# Substitutions in a minibinder for a DUF3168 protein

The target was a DUF3168 domain-containing protein from Pseudomonadota.

Target sequence: MVEDDIRAVLGPLVADEVYPGVAPDGASQPRITYHWVGGAPLNFLEGVPDLRNGRLQIDVWAELDQDAARIVRQAEDALRLSPILRATTEGGALSDHEPDTKLYARKQTFSIWFKD

Starting binder sequence: SDEIEELAEELIELAEEFEDEDMRILAVAAYNYLVFERRGDEELAEAYAEYLKKKREVIEEKAEEAEDEGDEEEAERIQEVKDKLDELLEKIEQ

Predicted starting complex, target first:
Amino acid sequence: MVEDDIRAVLGPLVADEVYPGVAPDGASQPRITYHWVGGAPLNFLEGVPDLRNGRLQIDVWAELDQDAARIVRQAEDALRLSPILRATTEGGALSDHEPDTKLYARKQTFSIWFKD
Amino acid sequence: SDEIEELAEELIELAEEFEDEDMRILAVAAYNYLVFERRGDEELAEAYAEYLKKKREVIEEKAEEAEDEGDEEEAERIQEVKDKLDELLEKIEQ
């Protein structure tokens, strides 16, 4: 399952604190949340069975902005160099600050190709 | 080194014979360790090595579960993965 691969690639960066969508209450930081941009992955290459394309957004959350920045760059390298996710970046990382948690975020979207 | 690369490739091959979430994760982590080790990215290579150490416990629990269920053939297959992981981790730490 592609989400297992996402956890394996990103988990080492944040001590397994990788969550789909929203982190559970009590999740530590730094952590990564992810979601599919535009809904479920679509197959844009008809005639290539099992190969799917999805747009995956990664949000890195950290107490310090410099940590979020470092980790999102590491995540980019890890995702781009993974042969099983075949990721390419879609634009640069966006900075944010969540007022409720007071965490800094760096948000990056990737186009990934994977076999299901 | 060549020995580390060979051990990691053997571990990946053994783990990929399973249709199991934990084994898939192990294979992916071992592969990424190799990628960053070959590129000389010490920080990321170390992150994946530490992740492999953490996953060792998961593999050990799987072997124990198979033994407890009386599936000796499956337990042996899982133990082979664990042994290869231990060999790799020992070599990495040298």

All structures here were predicted, and every binding outcome was inferred from them rather than measured.

Variant 1. A47G and Y48W changed neighbors on the binder's third helix. A47 had grazed target P12, while Y48 had rested on that proline and hydrogen-bonded to the backbone of target V9. The pair was flagged for a possible affinity loss, and the starting design stayed. The variant could not be placed confidently on the target, so no contacts explained the loss. Glycine may have loosened the helix, or tryptophan may have been too bulky.

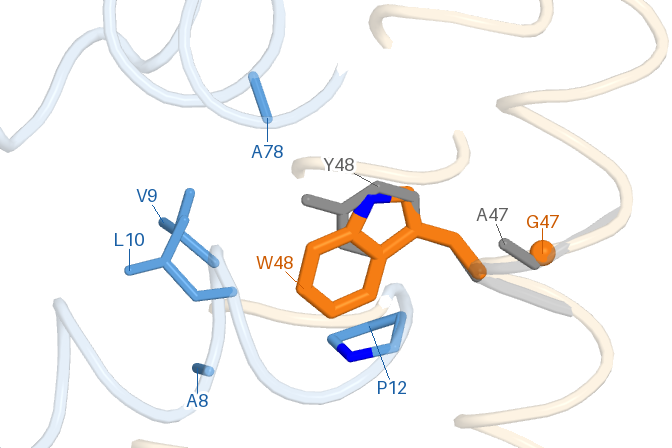
A47G and Y48W laid onto the earlier pose, with old side chains in gray, new ones in orange, and target residues including V9 and P12 in blue. Each close-up shows one of several predicted models, with close polar atoms joined by dashes; only those that persist from model to model count as bonds in the text.

Variant 2. E21S, on the binder's second helix, replaced a glutamate that had formed a salt bridge with target R7 while pressing against the negatively charged target D4. The substitution was predicted to improve affinity greatly and gave the best design so far. Serine hydrogen-bonded to D4, and binder I25 settled against the same aspartate. Trading charge repulsion for a hydrogen bond was probably worth more than the lost salt bridge.

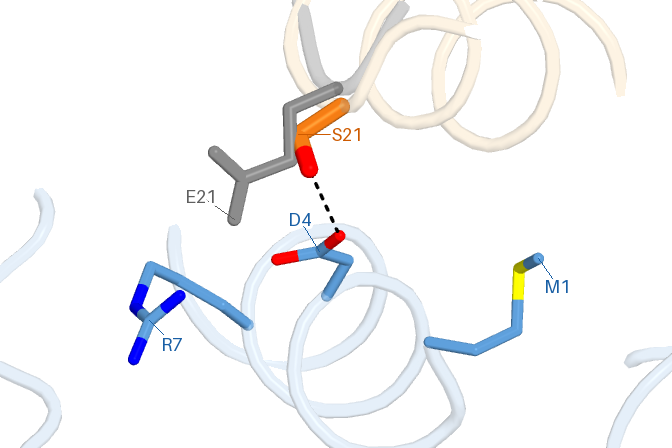
E21S beside target M1, D4 and R7.

Variant 3. Y51S and K55R came together on the third helix. Y51 had covered target G11, P12 and D16 and hydrogen-bonded to D16, with which K55 had formed a salt bridge. In silico, the pair lowered affinity, and it was dropped. Serine only brushed P12, arginine found no steady partner, and binder I25 left target D4, although binder K54 gained a salt bridge to D16. Losing the ring's broad surface may have hurt, but neither substitution was tested alone.

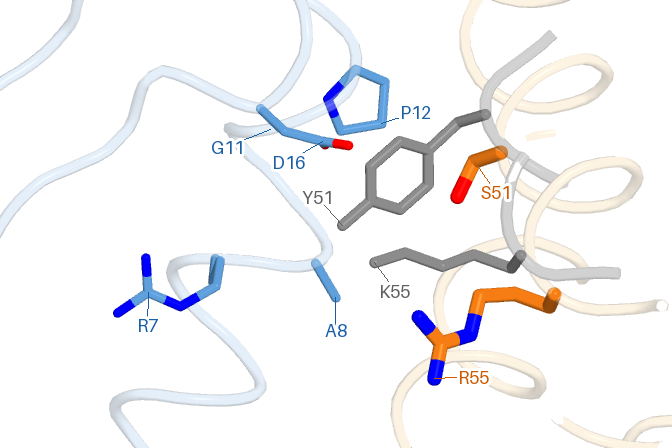
Y51S and K55R with target G11, P12 and D16.

Variant 4. N32Q lengthened a second-helix side chain that had only just reached target V9, A78, S82 and P83. It was flagged for a possible affinity gain and carried forward. Glutamine lay against V9 and S82 and hydrogen-bonded to both S82 and the backbone of A78. Elsewhere, binder I25 met target R7, and binder D41 no longer sat close to the like-charged target D77. One extra methylene apparently brought the amide within reach of its partners.

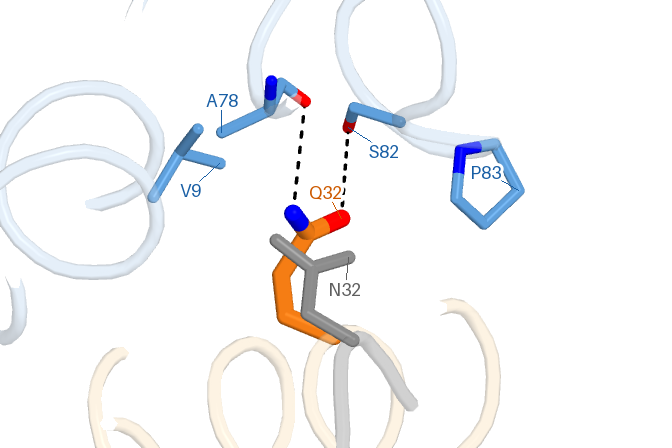
N32Q among target V9, A78, S82 and P83.

Variant 5. R24I replaced an arginine salt-bridged to target D5, and A47L enlarged an alanine that now rested on target P12. The prediction was weaker affinity, so neither was kept. Isoleucine leaned on target M1, while leucine merely skimmed target P12, L13 and Q74. Binder Y31 gained contact with target I84, but binder I25 lost target R7, and binder D41 again neared target D77. The missing salt bridge was a plausible cause, though the leucine could have contributed.

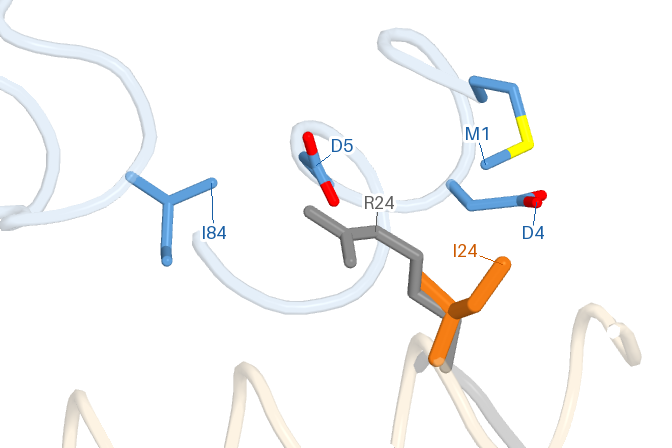
R24I near target M1, D4, D5 and I84.

Variant 6. Q32L and F36I both fell on the second helix. Q32 had hydrogen-bonded to target A78 and S82, and F36 had lain across target D77, A78 and L81. In silico, affinity fell sharply, and the pair was discarded. Leucine touched target V9, L81 and S82 but could not make the hydrogen bonds, and isoleucine scarcely reached L81. Binder E43 also lost its hydrogen bond to target Q74. Giving up polar anchors and aromatic surface together probably undermined this patch.

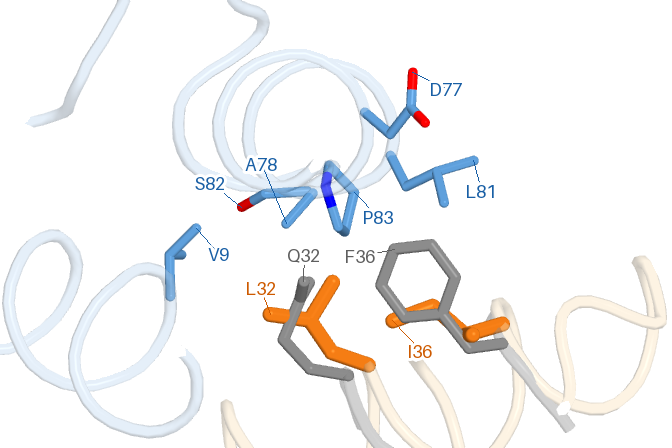
Q32L and F36I facing target V9, D77, A78, L81 and S82.

Variant 7. S21I exchanged the serine that had hydrogen-bonded to target D4 for a branched hydrophobic residue. It drew a flag for a possible affinity loss, and serine stayed. Isoleucine touched D4 without a hydrogen bond, and binder I25 lost contact with target D4 and R7. Being uncharged was apparently only part of serine's advantage, with its small size and hydroxyl likely helping too.

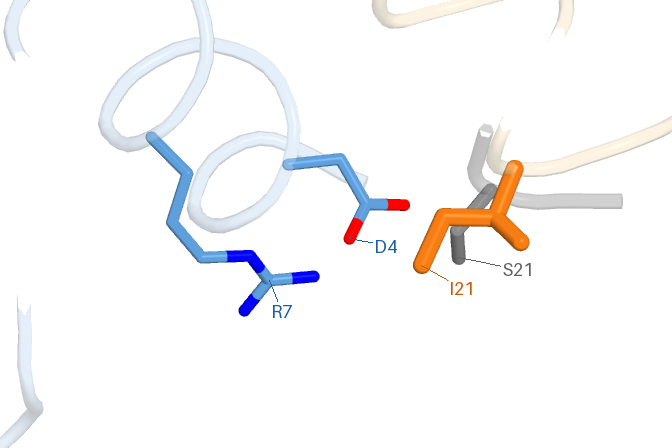
S21I next to target D4 and R7.

Variant 8. Y48F was paired with K55R. Y48 had contacted target V9 and P12, with a hydrogen bond to the V9 backbone, and K55 had formed a salt bridge with target D16. Predicted affinity improved, making this the best design so far. Phenylalanine kept both contacts without the hydrogen bond, arginine kept the salt bridge, and binder D41 moved near target D77. These contacts did not explain the gain, and neither substitution could be credited alone.

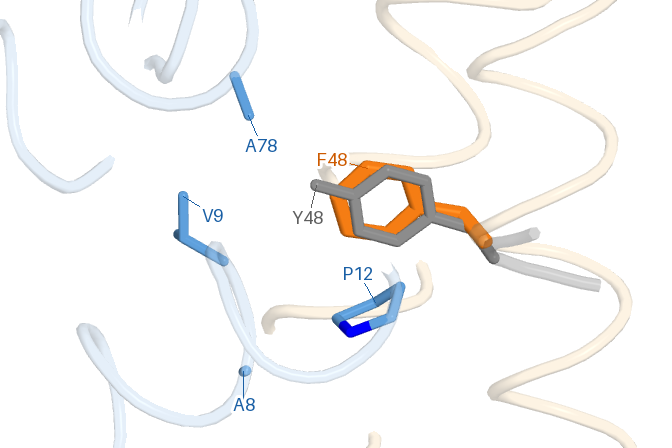
Y48F with target A8, V9, P12 and A78.

Variant 9. Y51F removed the hydroxyl from a tyrosine that had spanned target G11, P12 and D16 and hydrogen-bonded to D16. In silico, affinity hardly changed, and tyrosine was retained. Phenylalanine covered the same three residues, and binder A47 settled onto P12. This suggested that the ring mattered more than its hydrogen bond.

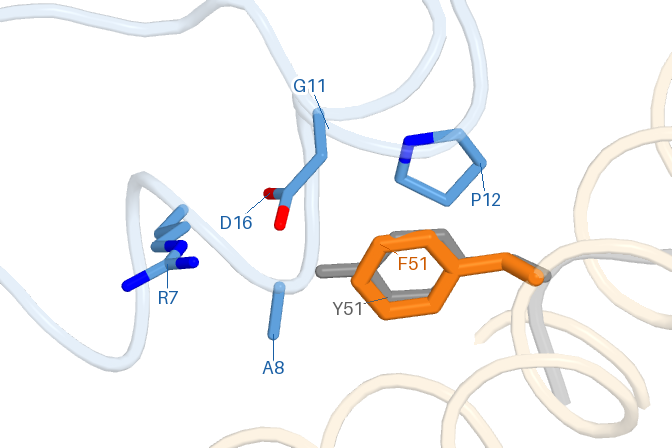
Y51F alongside target G11, P12 and D16.

Variant 10. V35M put a longer, flexible side chain in place of a second-helix valine that had sat against target P83. It was flagged for a possible large affinity loss and dropped. Methionine made only glancing contact with target L81 and P83. The compact valine probably fitted this spot in a way the longer chain could not, although the contact change was modest for so large a drop.

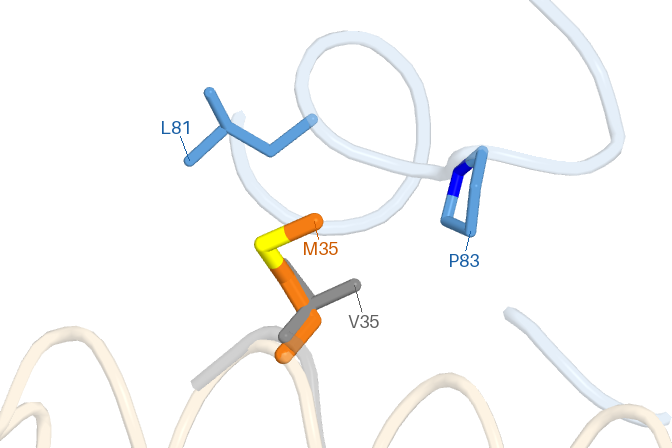
V35M beside target L81 and P83.

Variant 11. S21I and R55F replaced two partners of target aspartates: S21 had hydrogen-bonded to D4, and R55 had formed a salt bridge with D16. The pair was predicted to weaken affinity greatly and was not kept. No reliable binding arrangement emerged, so there were no new contacts to read. S21I had already fared poorly alone, and placing a second hydrophobic group by a carboxylate may have added to the cost.

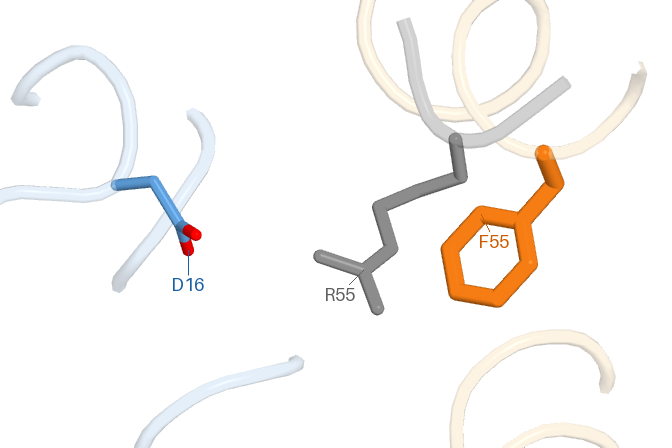
R55F with target D16.

Variant 12. Y31M replaced a second-helix ring that had rested on target P83 and I84, while F48Y restored tyrosine where phenylalanine had touched target V9 and P12. In silico, the pair raised affinity, and both were carried forward. Methionine kept the P83 and I84 contacts and Y48 regained its hydrogen bond to the V9 backbone, though binder Q32 lost its bond to target S82. The gain could have come from methionine molding to the hydrophobic patch, from the restored bond, or from both.

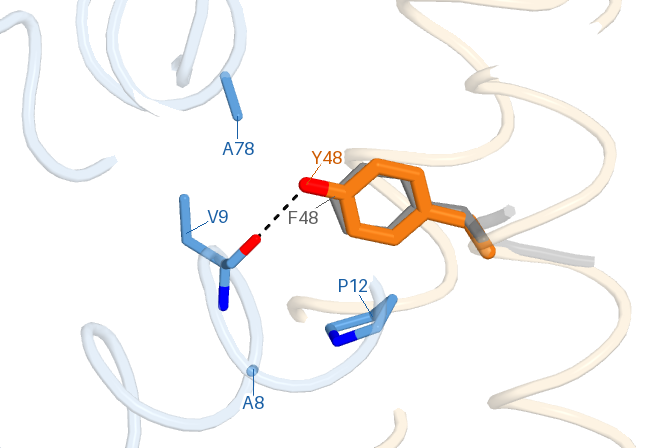
F48Y near target A8, V9, P12 and A78.

Variant 13. A47M extended an alanine that had been in faint contact with target P12. It was flagged as a possible no-op for affinity, and alanine stayed. Methionine reached both P12 and target L13. The added contact may have been offset by the cost of holding a flexible side chain still.

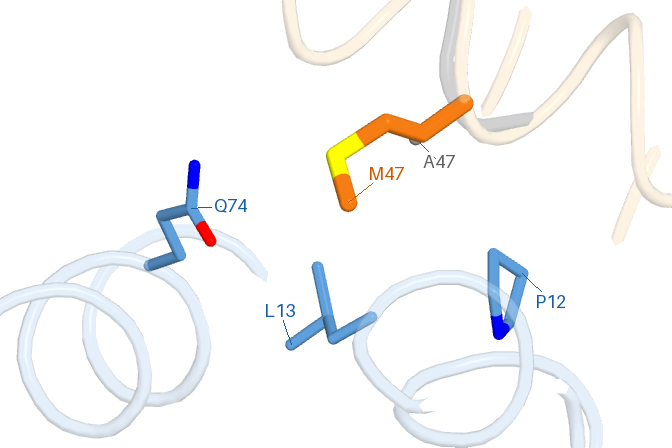
A47M with target P12, L13 and Q74.

Variant 14. I25L moved the branch point of a side chain that had lain against target D4 and A8. The prediction left affinity about as it was, so isoleucine remained. Leucine held both contacts and added target R7. The position seemed to accept either of these similarly sized hydrophobic residues.

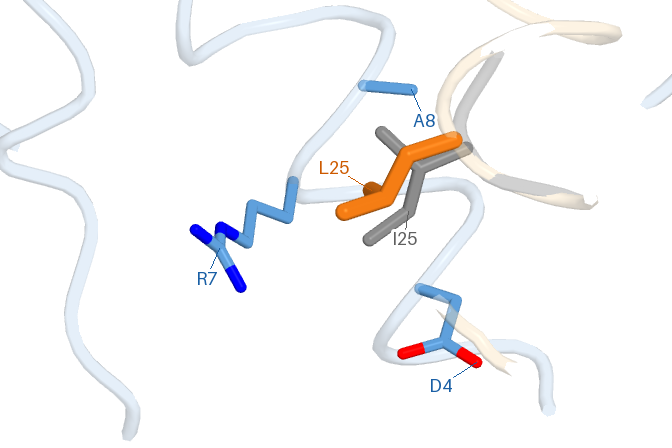
I25L facing target D4, R7 and A8.

Variant 15. F36W enlarged the ring that had covered target D77, A78 and L81. In silico, it did little to affinity and was not adopted. Tryptophan covered the same residues, while binder I25 and V28 gained contacts with target R7 and D5, respectively. Binder Q32 shifted onto target A78, losing its hydrogen bond there and its contacts with target V9 and S82. The gains and losses may have canceled.

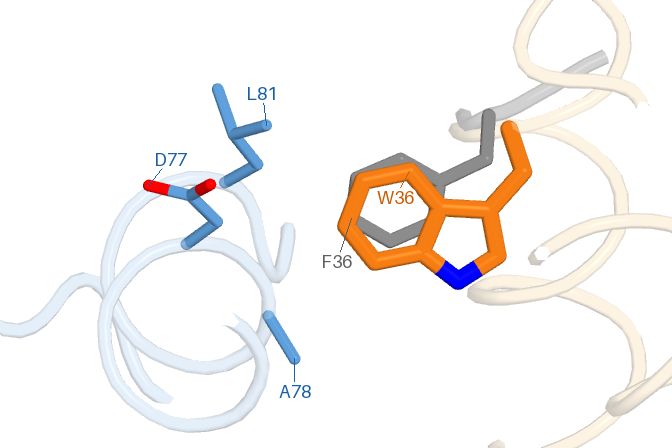
F36W beside target D77, A78 and L81.

Variant 16. E43Q and Y51N put two amides on the third helix. E43 had hydrogen-bonded to target Q74, and Y51 had covered target G11, P12 and D16. The flag was for little or no predicted change in affinity, and the best design so far stood. Glutamine only grazed Q74, while asparagine kept a contact with P12 and a hydrogen bond to D16. Binder K54 and R55 both gained salt bridges to D16, with R55 leaving a position near the like-charged target R7. Better charge pairing may have made up for the lost ring and Q74 bond.

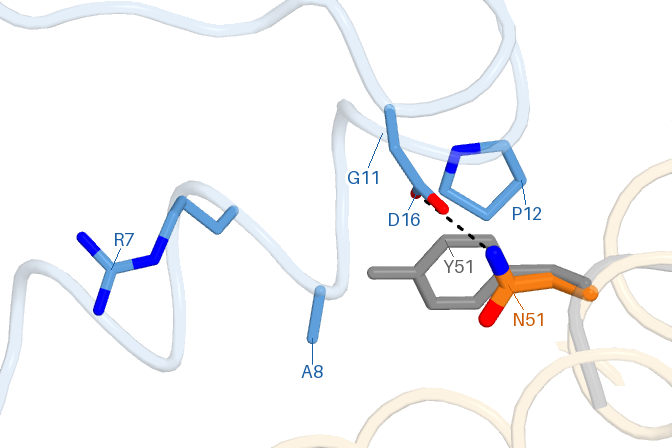
Y51N among target R7, G11, P12 and D16.

Variant 17. A29P replaced a second-helix alanine that had lightly touched target A8, and Y48F again removed the hydroxyl bonded to the backbone of target V9. In silico, affinity dropped steeply, and both were discarded. The binder had no dependable placement on the target. Since Y48F had been tolerated in variant 8, proline was the likelier cause, as it lacks the backbone NH that a helix uses for hydrogen bonding.

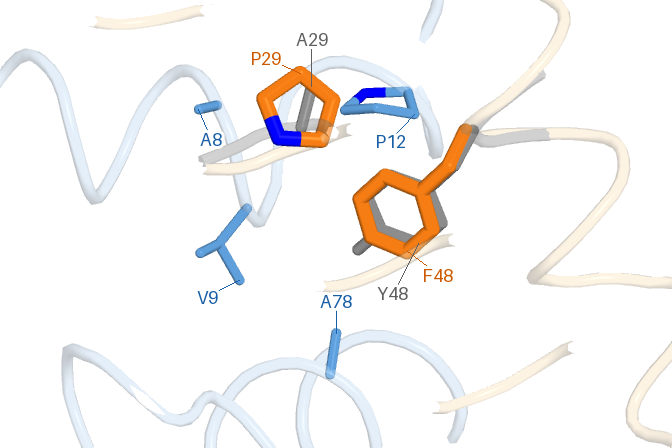
A29P and Y48F laid onto the earlier pose, with target A8, V9, P12 and A78.

The best design overall was variant 12, which was predicted to bind far better than the start and had a confidently modeled interface. It carried E21S, Y31M, N32Q and K55R, with position 48 back at tyrosine.

Final binder sequence: SDEIEELAEELIELAEEFEDSDMRILAVAAMQYLVFERRGDEELAEAYAEYLKKRREVIEEKAEEAEDEGDEEEAERIQEVKDKLDELLEKIEQ

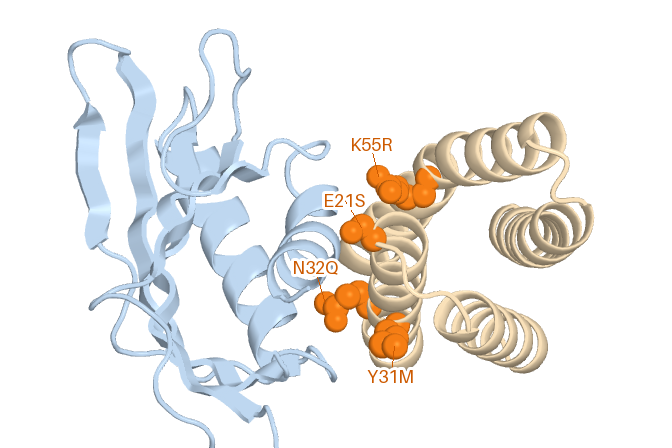
The final complex, with the target in pale blue, the binder in pale orange, and the side chains from E21S, Y31M, N32Q and K55R as orange spheres.

The predictions favored an interface carried by the binder's second and third helices. On the second, the clearest preferences were a small hydrogen-bonding residue at 21, facing target D4, and a glutamine at 32, long enough to reach the backbone of target A78. Around them sat hydrophobic side chains: isoleucine or leucine at 25 and valine at 28 over target A8, methionine at 31 over target P83 and I84, and a compact valine at 35 and an aromatic ring at 36 by target L81. Binder R24, paired with target D5, also seemed worth keeping.

On the third helix, the predictions favored tyrosine or phenylalanine at 48 and 51 around target P12, with polar or positive partners for target D16. Asparagine at 51 was tolerated in a variant that also gained salt bridges there. The choices to avoid were glutamate or isoleucine at 21 and methionine at 35. Paired substitutions also cast doubt on glycine or proline within the helices and on hydrophobic replacements at 24, 32 and 55. Simply adding bulk at 36 or 47 brought no predicted gain.